# Designing a minibinder against a Chitinophagaceae SDR family oxidoreductase

Target oxidoreductase: MILAPDILPNMLEQKSGVIIHISTTSSQFPIWESTMAYSTAKSALNTYSKALATEVASKGIRVVTVSPGLTKTEAMVAFLGGYAKQANITVEEMTQKLFERVGSVPLGRMANPEETAELVYFLVSPAASYITGANLVIDGGNFPVVN

Starting minibinder: MPPFLIEVEDPEIRDVIKATLVSKAMAVAEEAIVELDENGDITKLSVRDEKGNRVILEFGPDSIVIRRYPAQ

Here is the predicted structure of the unmutated complex.
Amino acid sequence: MILAPDILPNMLEQKSGVIIHISTTSSQFPIWESTMAYSTAKSALNTYSKALATEVASKGIRVVTVSPGLTKTEAMVAFLGGYAKQANITVEEMTQKLFERVGSVPLGRMANPEETAELVYFLVSPAASYITGANLVIDGGNFPVVN
Amino acid sequence: MPPFLIEVEDPEIRDVIKATLVSKAMAVAEEAIVELDENGDITKLSVRDEKGNRVILEFGPDSIVIRRYPAQ
């Protein structure tokens, strides 16, 4: 992953800053063969983000990863719509098949993209000042790992 | 004040984060200065609140930079 070239040097000079990386839960639990390259790249991002967080913490810089799960983007709706048409079922029926394929989504729905944006907004606030080196999963309970 | 860097490759997620940050900045704005690209999309937003604090948002194709400047 590539940081904007002038931002990290600026943070190091000021001895302060926050970097947020948007990743995905599929990097930790890859279940989509057609997204293998995407999931591999995001797993590398998660590893890089953690390593960076450790390296720069003494410089007053926080680095946090946000990993969204199934998110109701226009691209996702179009993707499901295409598969639903091919299978001659409704988009709602295809969505339930998707939930079964990923195991389950305990909250019973895909996230709205705005829910990810609100988490990012919190993370850039002073309220999040002790959060660094974390991968914050926002997936409606889908990810099957317990910390 | 420390800059905030958000790296996001998904353009749809990026655009929703951008919209959310713009909305929250404008909600507290006493003064706002907007820079637009040739298509009319916001590339930079500078907002000053009632206390004189300033927030500058810069929007790239795969990144968002936030800078905060407290009142003097």
């Amino acid at each position: 992953m590539i940081l904007a070239p002038d931002i990290l040097p600026n943070m190091l000079e000021q001895k302060s800053g926050v970097i947020i990386h948007i990743s995905t839960t599929s990097s930790q639990f890859p279940i989509w063969e057609s997204t293998m390259a995407y999931s591999t790249a995001k797993s590398a991002l998660n590893t890089y983000s953690k390593a960076l967080a450790t390296e720069v913490a003494s410089k007053g810089i926080r680095v946090v990863t946000v990993s969204p799960g199934l998110t109701k983007t226009e691209a996702m709706v179009a993707f499901l719509g295409g598969y639903a048409k091919q299978a001659n079922i409704t988009v709602e029926e295809m969505t339930q098949k998707l939930f079964e394929r990923v195991g389950s989504v305990p909250l019973g729905r895909m996230a709205n993209p705005e829910e990810t944006a609100e988490l990012v907004y919190f993370l850039v606030s002073p309220a999040a000042s002790y959060i660094t080196g974390a991968n914050l999963v926002i997936d409606g309970g889908n990810f099957p790992v317990v910390n | 004040m420390p800059p905030f860097l958000i790296e996001v490759e998904d353009p749809e997620i990026r655009d929703v984060i951008k919209a959310t940050l713009v909305s929250k900045a404008m909600a507290v704005a006493e003064e706002a200065i907007v820079e637009l690209d040739e298509n009319g999309d916001i590339t930079k937003l500078s907002v000053r609140d009632e206390k004189g604090n300033r927030v500058i948002l810069e929007f790239g194709p795969d990144s968002i930079v936030i800078r905060r400047y407290p009142a003097q």

The structures and binding effects described here may be plausible, but all are computed, not measured.

1. What does E7V do in the binder's first strand? Predicted affinity is much higher. Glu7 hydrogen-bonded to the target's His21; Val7 gives that up but still packs against His21 and keeps the backbone hydrogen bonds to target Ile20 and Ile22. Valine favors strands and probably spares the cost of burying a charge. This design becomes the parent, the base for further swaps.

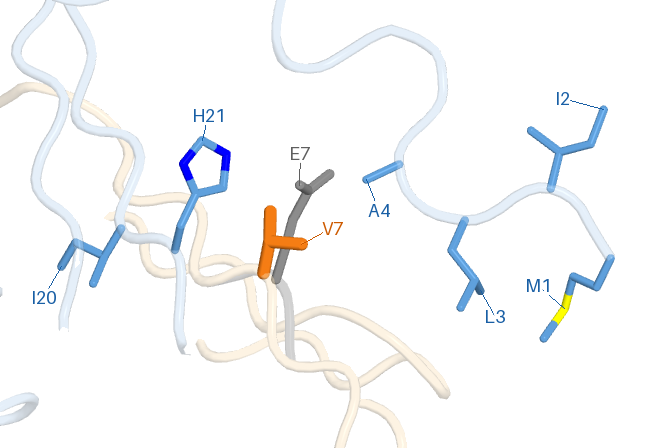
E7V near target Ile20 and His21, with the old side chain gray, the new one orange and target residues blue. Dashes in these pictures mark polar contacts in a single prediction; the discussion ignores those that don't recur across predictions.

2. How does P3E, earlier in that strand, fare? Predicted affinity is about the same. Glu3 retains proline's contacts with target Ile7 and Met11 and its backbone bond to Val18, losing the contact with Gly17. The position seems tolerant, and the parent stays.

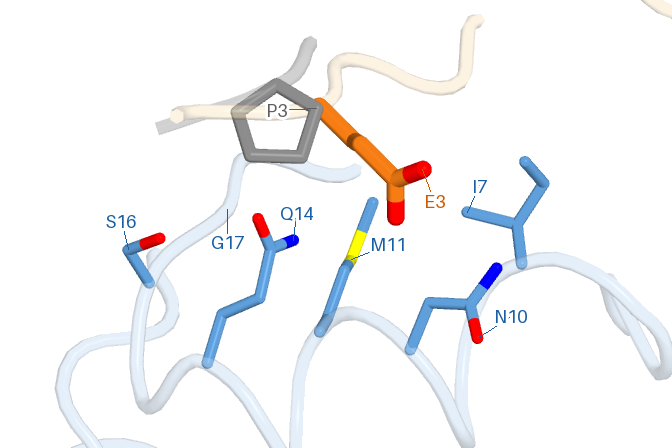
P3E near target Ile7, Met11 and Gly17.

3. What about P2H together with D10E? The design is far more likely to bind, by the model. His2 replaces proline's packing on target Ser16 and Gly17 with a hydrogen bond to Ser16. In the loop after the strand, Asp10 bonded to target Ser27, whereas the longer Glu10 packs against and hydrogen-bonds to Tyr38 and forms a salt bridge with Lys42. Either swap could be responsible, and both carry forward.

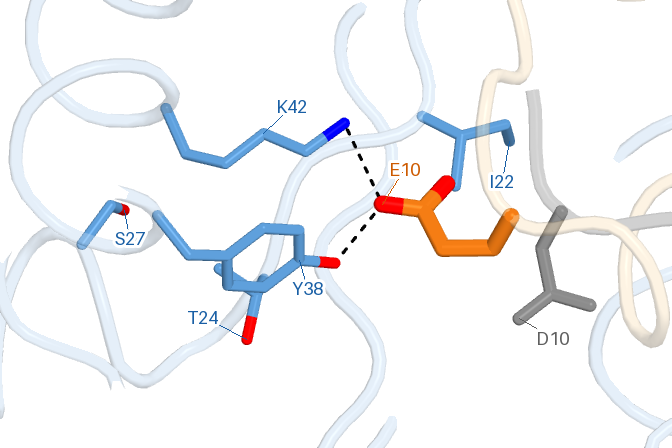
D10E near target Ser27, Tyr38 and Lys42.

4. How do E12Y and V16A play out in the binder's first helix? They are computed to be roughly neutral. Tyr12 packs on target Thr71 and Thr73, removing a like charge beside Glu74 but also Glu12's hydrogen bonds to the backbone of Glu74 and Ala75. Ala16 keeps target Pro113 and loses Glu114. Gains and losses may cancel; neither swap is kept.

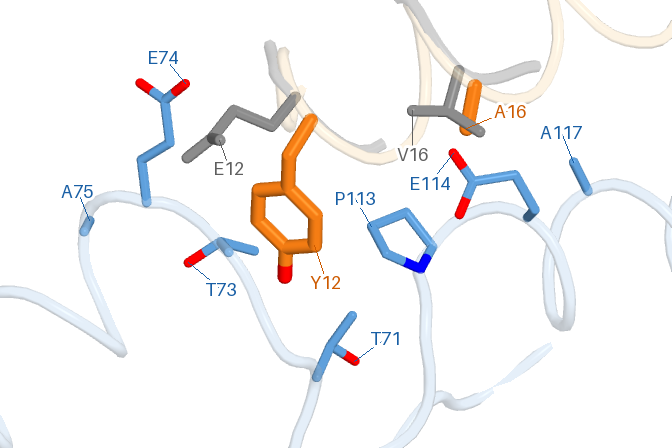
E12Y and V16A near target Thr71, Thr73, Glu74 and Pro113.

5. What follows from I6L in the strand and K24L in the helix? The pair is predicted to impair binding severely, and the model cannot place the binder reliably. In the parent, Ile6 rests on target Ile20 and Val120, while Lys24 pairs with target Glu118 and lies against Tyr121. Leucine cannot form that salt bridge and suits strands less than isoleucine does, but the cause is unresolved. The parent stands.

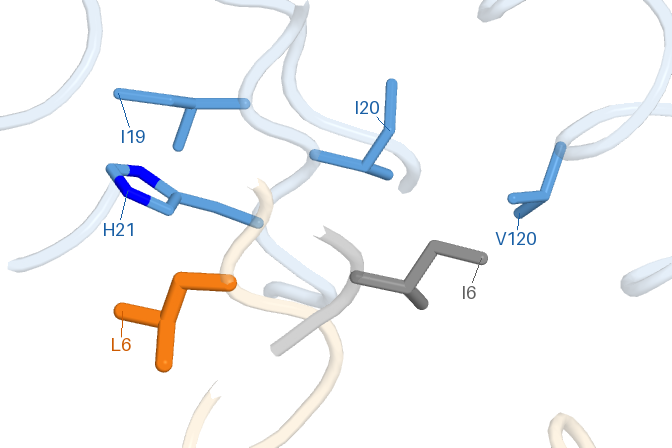
I6L near target Ile20 and Val120.

6. And L5E in the strand with I13V in the helix? Predicted affinity is much lower, so both are dropped. Leu5 packed between target Ile7 and Ile19; Glu5 keeps the backbone pairing but loses Ile19, bringing a charge into a hydrophobic spot. Val13 loses isoleucine's contact with target Pro113 and only grazes Ile22 and Thr116. Both changes could contribute.

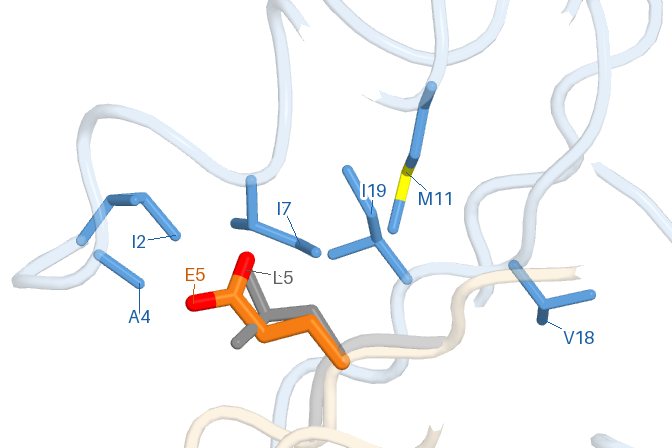
L5E near target Ile7 and Ile19.

7. What happens with M1T at the binder's tip and K24R? This variant is less likely to bind, by the model, and is discarded. Thr1 hydrogen-bonds to target Gln14, where methionine packed, and Arg24 preserves lysine's contacts with target Glu118 and Tyr121. Elsewhere, binder Pro3 loses target Ile7 and binder Thr20 loses target Ala117. These small shifts do not clearly explain the drop.

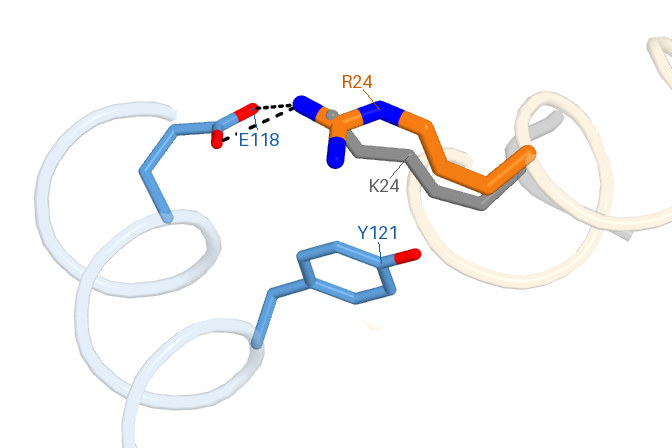
K24R near target Glu118 and Tyr121.

8. How does P3Q compare with the parent? Predicted affinity hardly moves. Like glutamate earlier, glutamine holds target Ile7 and Met11 and the backbone bond to Val18, while letting go of Ser16 and Gly17. Proline's ring appears dispensable, though the parent is retained.

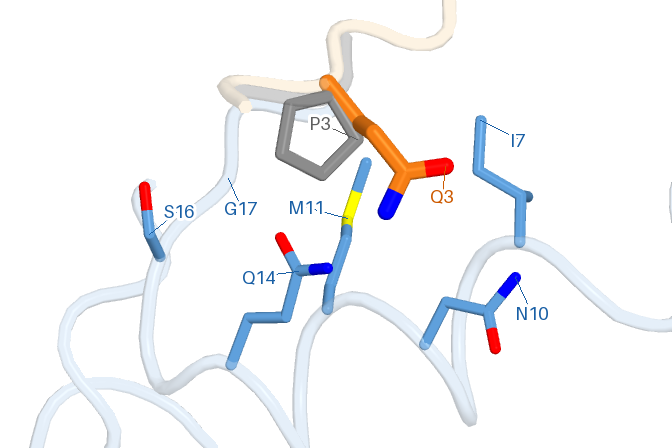
P3Q near target Ile7, Met11, Ser16 and Gly17.

9. What does K24R do alone? It is computed to be neutral and is not adopted. Arginine, also long and positive, reproduces lysine's salt bridge to target Glu118 and its packing on Tyr121. This suggests that the loss in step 7 came from M1T or from the combination.

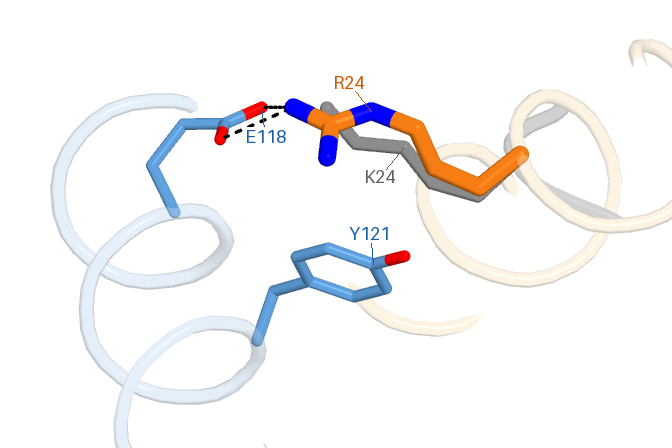
K24R beside target Glu118 and Tyr121.

10. What is the effect of L5K? It is computed to be strongly unfavorable, leaving the parent in place. Lys5 keeps target Ile7 and the backbone bonds but loses Ile19, just as Glu5 did. With either charge the same contact disappears, so this site probably needs a hydrophobic side chain.

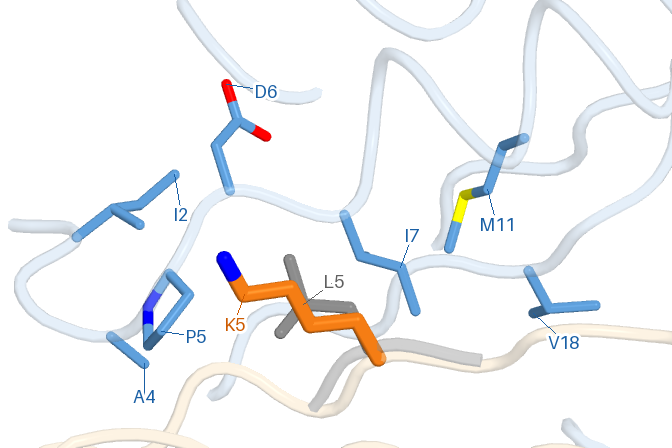
L5K near target Ala4, Ile7 and Val18.

11. How do the helix swaps V16L and T20V fare? Predicted affinity is lower, and neither is kept. Leu16 touches target Pro113 but no longer Glu114, while Val20 sits on target Ala117 as threonine did. Losing Glu114 is an unlikely explanation, since that also happened in the neutral step 4. Leucine may be too bulky, or threonine's hydroxyl may matter.

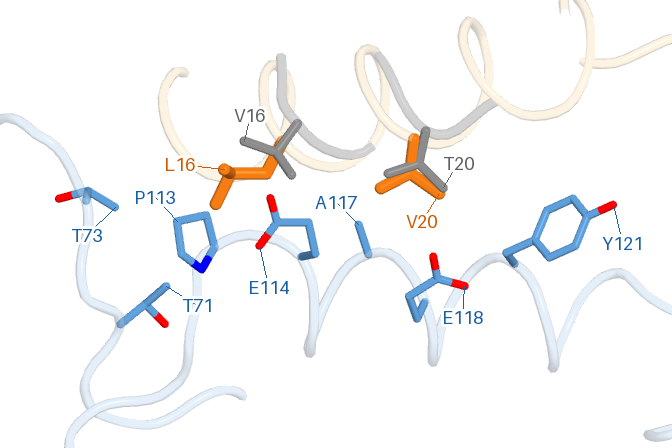
V16L and T20V near target Pro113, Glu114 and Ala117.

12. What about R67A, in the binder's fifth strand? It is predicted to impair binding, so arginine stays. Arg67 made a salt bridge with target Asp6 and a hydrogen bond to Asn10; alanine reaches neither. The Asn10 bond also vanishes in neutral steps, which makes the charge pair the likelier contributor.

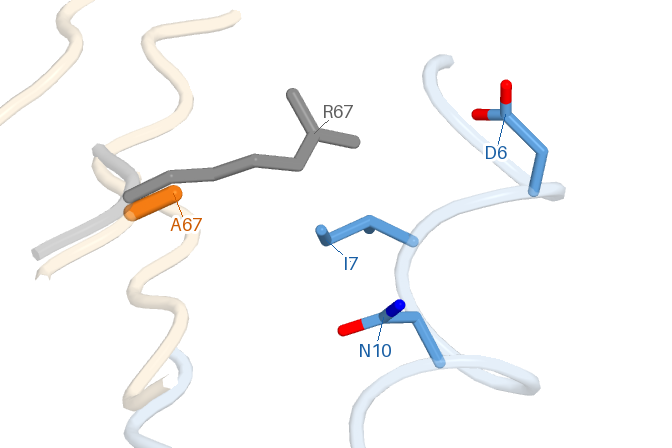
R67A near target Asp6 and Asn10.

13. What comes of F4Y with D62N? The design is about as likely to bind as the parent, by the model, and does not replace it. In the first strand, Tyr4 covers target Val18 and Val124 as phenylalanine did, so the added hydroxyl seems tolerated. Binder position 62, in a loop, makes no lasting target contact with either residue.

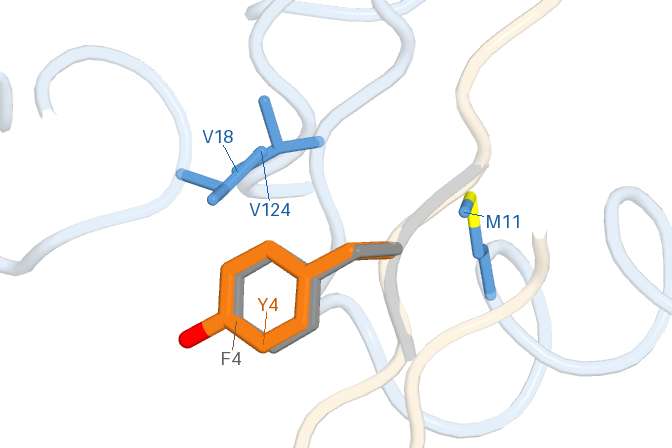
F4Y near target Val18 and Val124.

14. And the loop swap E9G with K24Y? Predicted affinity falls sharply, and both are discarded. Glu9 only brushed target Met1 and Lys42, and glycine makes no stable contact. Tyr24 still packs on target Tyr121, but offers Glu118 a hydrogen bond in place of a salt bridge. Binder Glu10 also loses its bridge to target Lys42. A floppier loop, the missing positive charge, or both may be at fault.

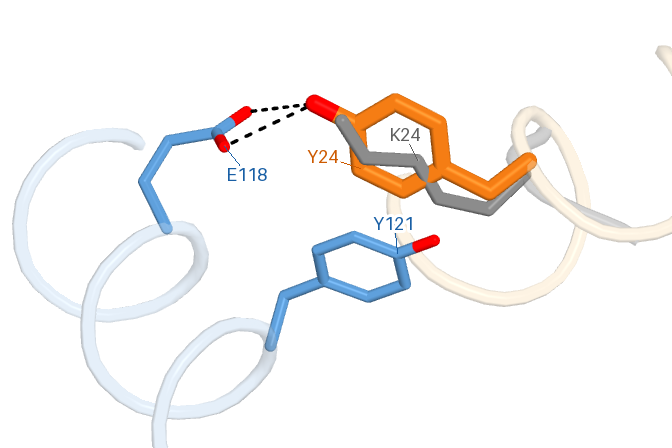
K24Y near target Glu118 and Tyr121.

15. How do E10D and E12A compare with the parent? Together they are computed to be unfavorable and are not kept. The shorter Asp10 loses target Tyr38 and Lys42, while Ala12 retains only target Thr73, giving up the backbone bonds to Glu74 and Ala75. The result fits step 3 in suggesting that glutamate's reach matters at position 10, although neither step isolates it.

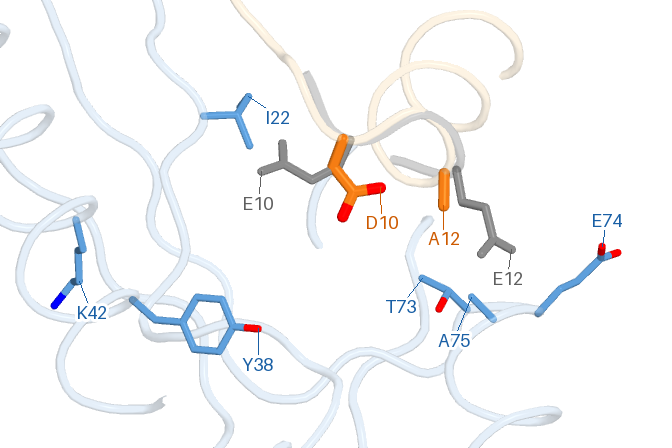
E10D and E12A near target Tyr38, Lys42, Thr73 and Glu74.

16. What happens with P3T and E9W? Predicted affinity is essentially unchanged, as is the choice of parent. Thr3 keeps target Met11 and the bond to Val18 but loses Ile7, Ser16 and Gly17. Trp9 lies against target Met1, Ala41 and Lys42, covering more than glutamate did. That extra packing may offset the loss, or neither may matter much.

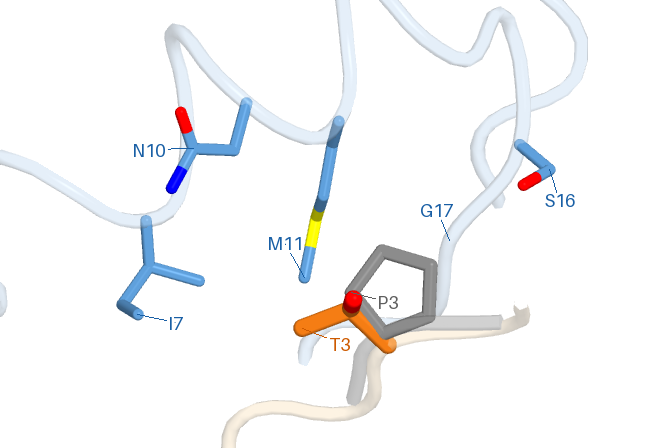
P3T near target Ile7, Met11 and Gly17.

17. What about P3M with V16A? The pair is predicted to improve binding and becomes the new parent. Met3 leaves target Ser16 and Gly17 and lies along the helix bearing Ile7, Asn10 and Met11, a plausible fit for a flexible, nonpolar side chain. Ala16 keeps target Pro113 but not Glu114. V16A gave no net gain in step 4, which hints at methionine, though neither swap is tested alone.

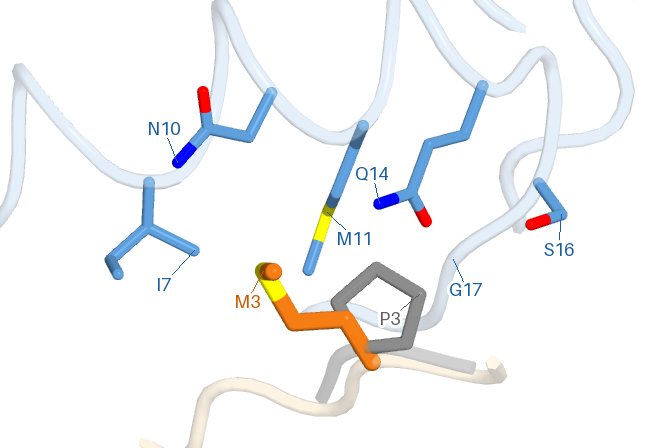
P3M near target Ile7, Asn10 and Met11.

18. What does F4H do? By the model, the likelihood of binding is about the same, so phenylalanine stays. His4 preserves the packing on target Val18 and Val124, adding contact with Gly17 and a hydrogen bond to the Val18 backbone. The cost of burying a more polar ring may cancel those additions.

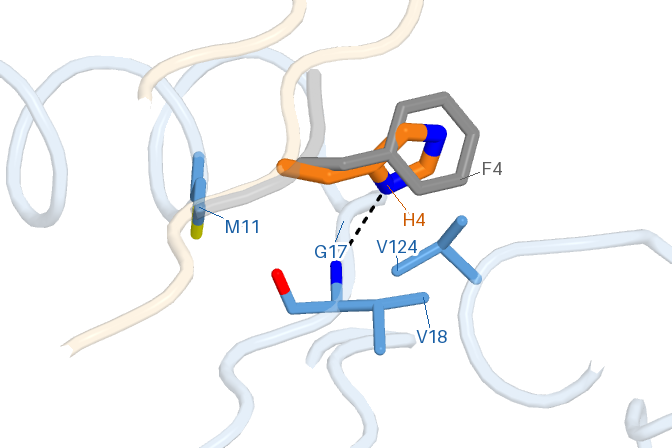
F4H near target Gly17, Val18 and Val124.

The best design overall comes from step 17 and carries P2H, P3M, E7V, D10E and V16A. Its interface is modelled with confidence, and its predicted affinity is far higher than that of the starting design.

Final minibinder: MHMFLIVVEEPEIRDAIKATLVSKAMAVAEEAIVELDENGDITKLSVRDEKGNRVILEFGPDSIVIRRYPAQ

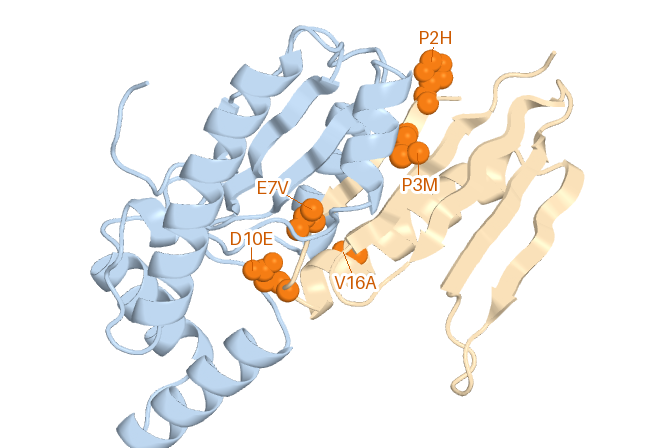
The final complex, with the target pale blue, the binder pale orange and side chains that differ from the start as orange spheres.

What does this target want from a binder? The predictions favor a strand, binder positions 3 to 7, whose backbone pairs with target Val18, Ile20 and Ile22. Its side chains are best largely nonpolar: methionine at 3, although polar residues are tolerated there, an aromatic ring at 4, leucine at 5, isoleucine at 6 and valine at 7. The clearest single-swap lessons are to avoid lysine at 5 and glutamate at 7.

Beside the strand, the favored binder helix sets Ile13 and a small residue at 16 against target Pro113, Ile17 against target Ile22, Ala117 and Val120, and Leu21 against target Tyr121. Charges appear most useful where they meet a partner: binder Glu10 with target Lys42, lysine or arginine at 24 with target Glu118, and probably binder Arg67 with target Asp6, though that pair is not evident in the final model. Shortening position 10, removing the charge at 24, or placing glycine at 9, glutamate at 5 or leucine at 6 or 16 all accompany lower predicted affinity, but only in paired swaps, so those warnings are less certain.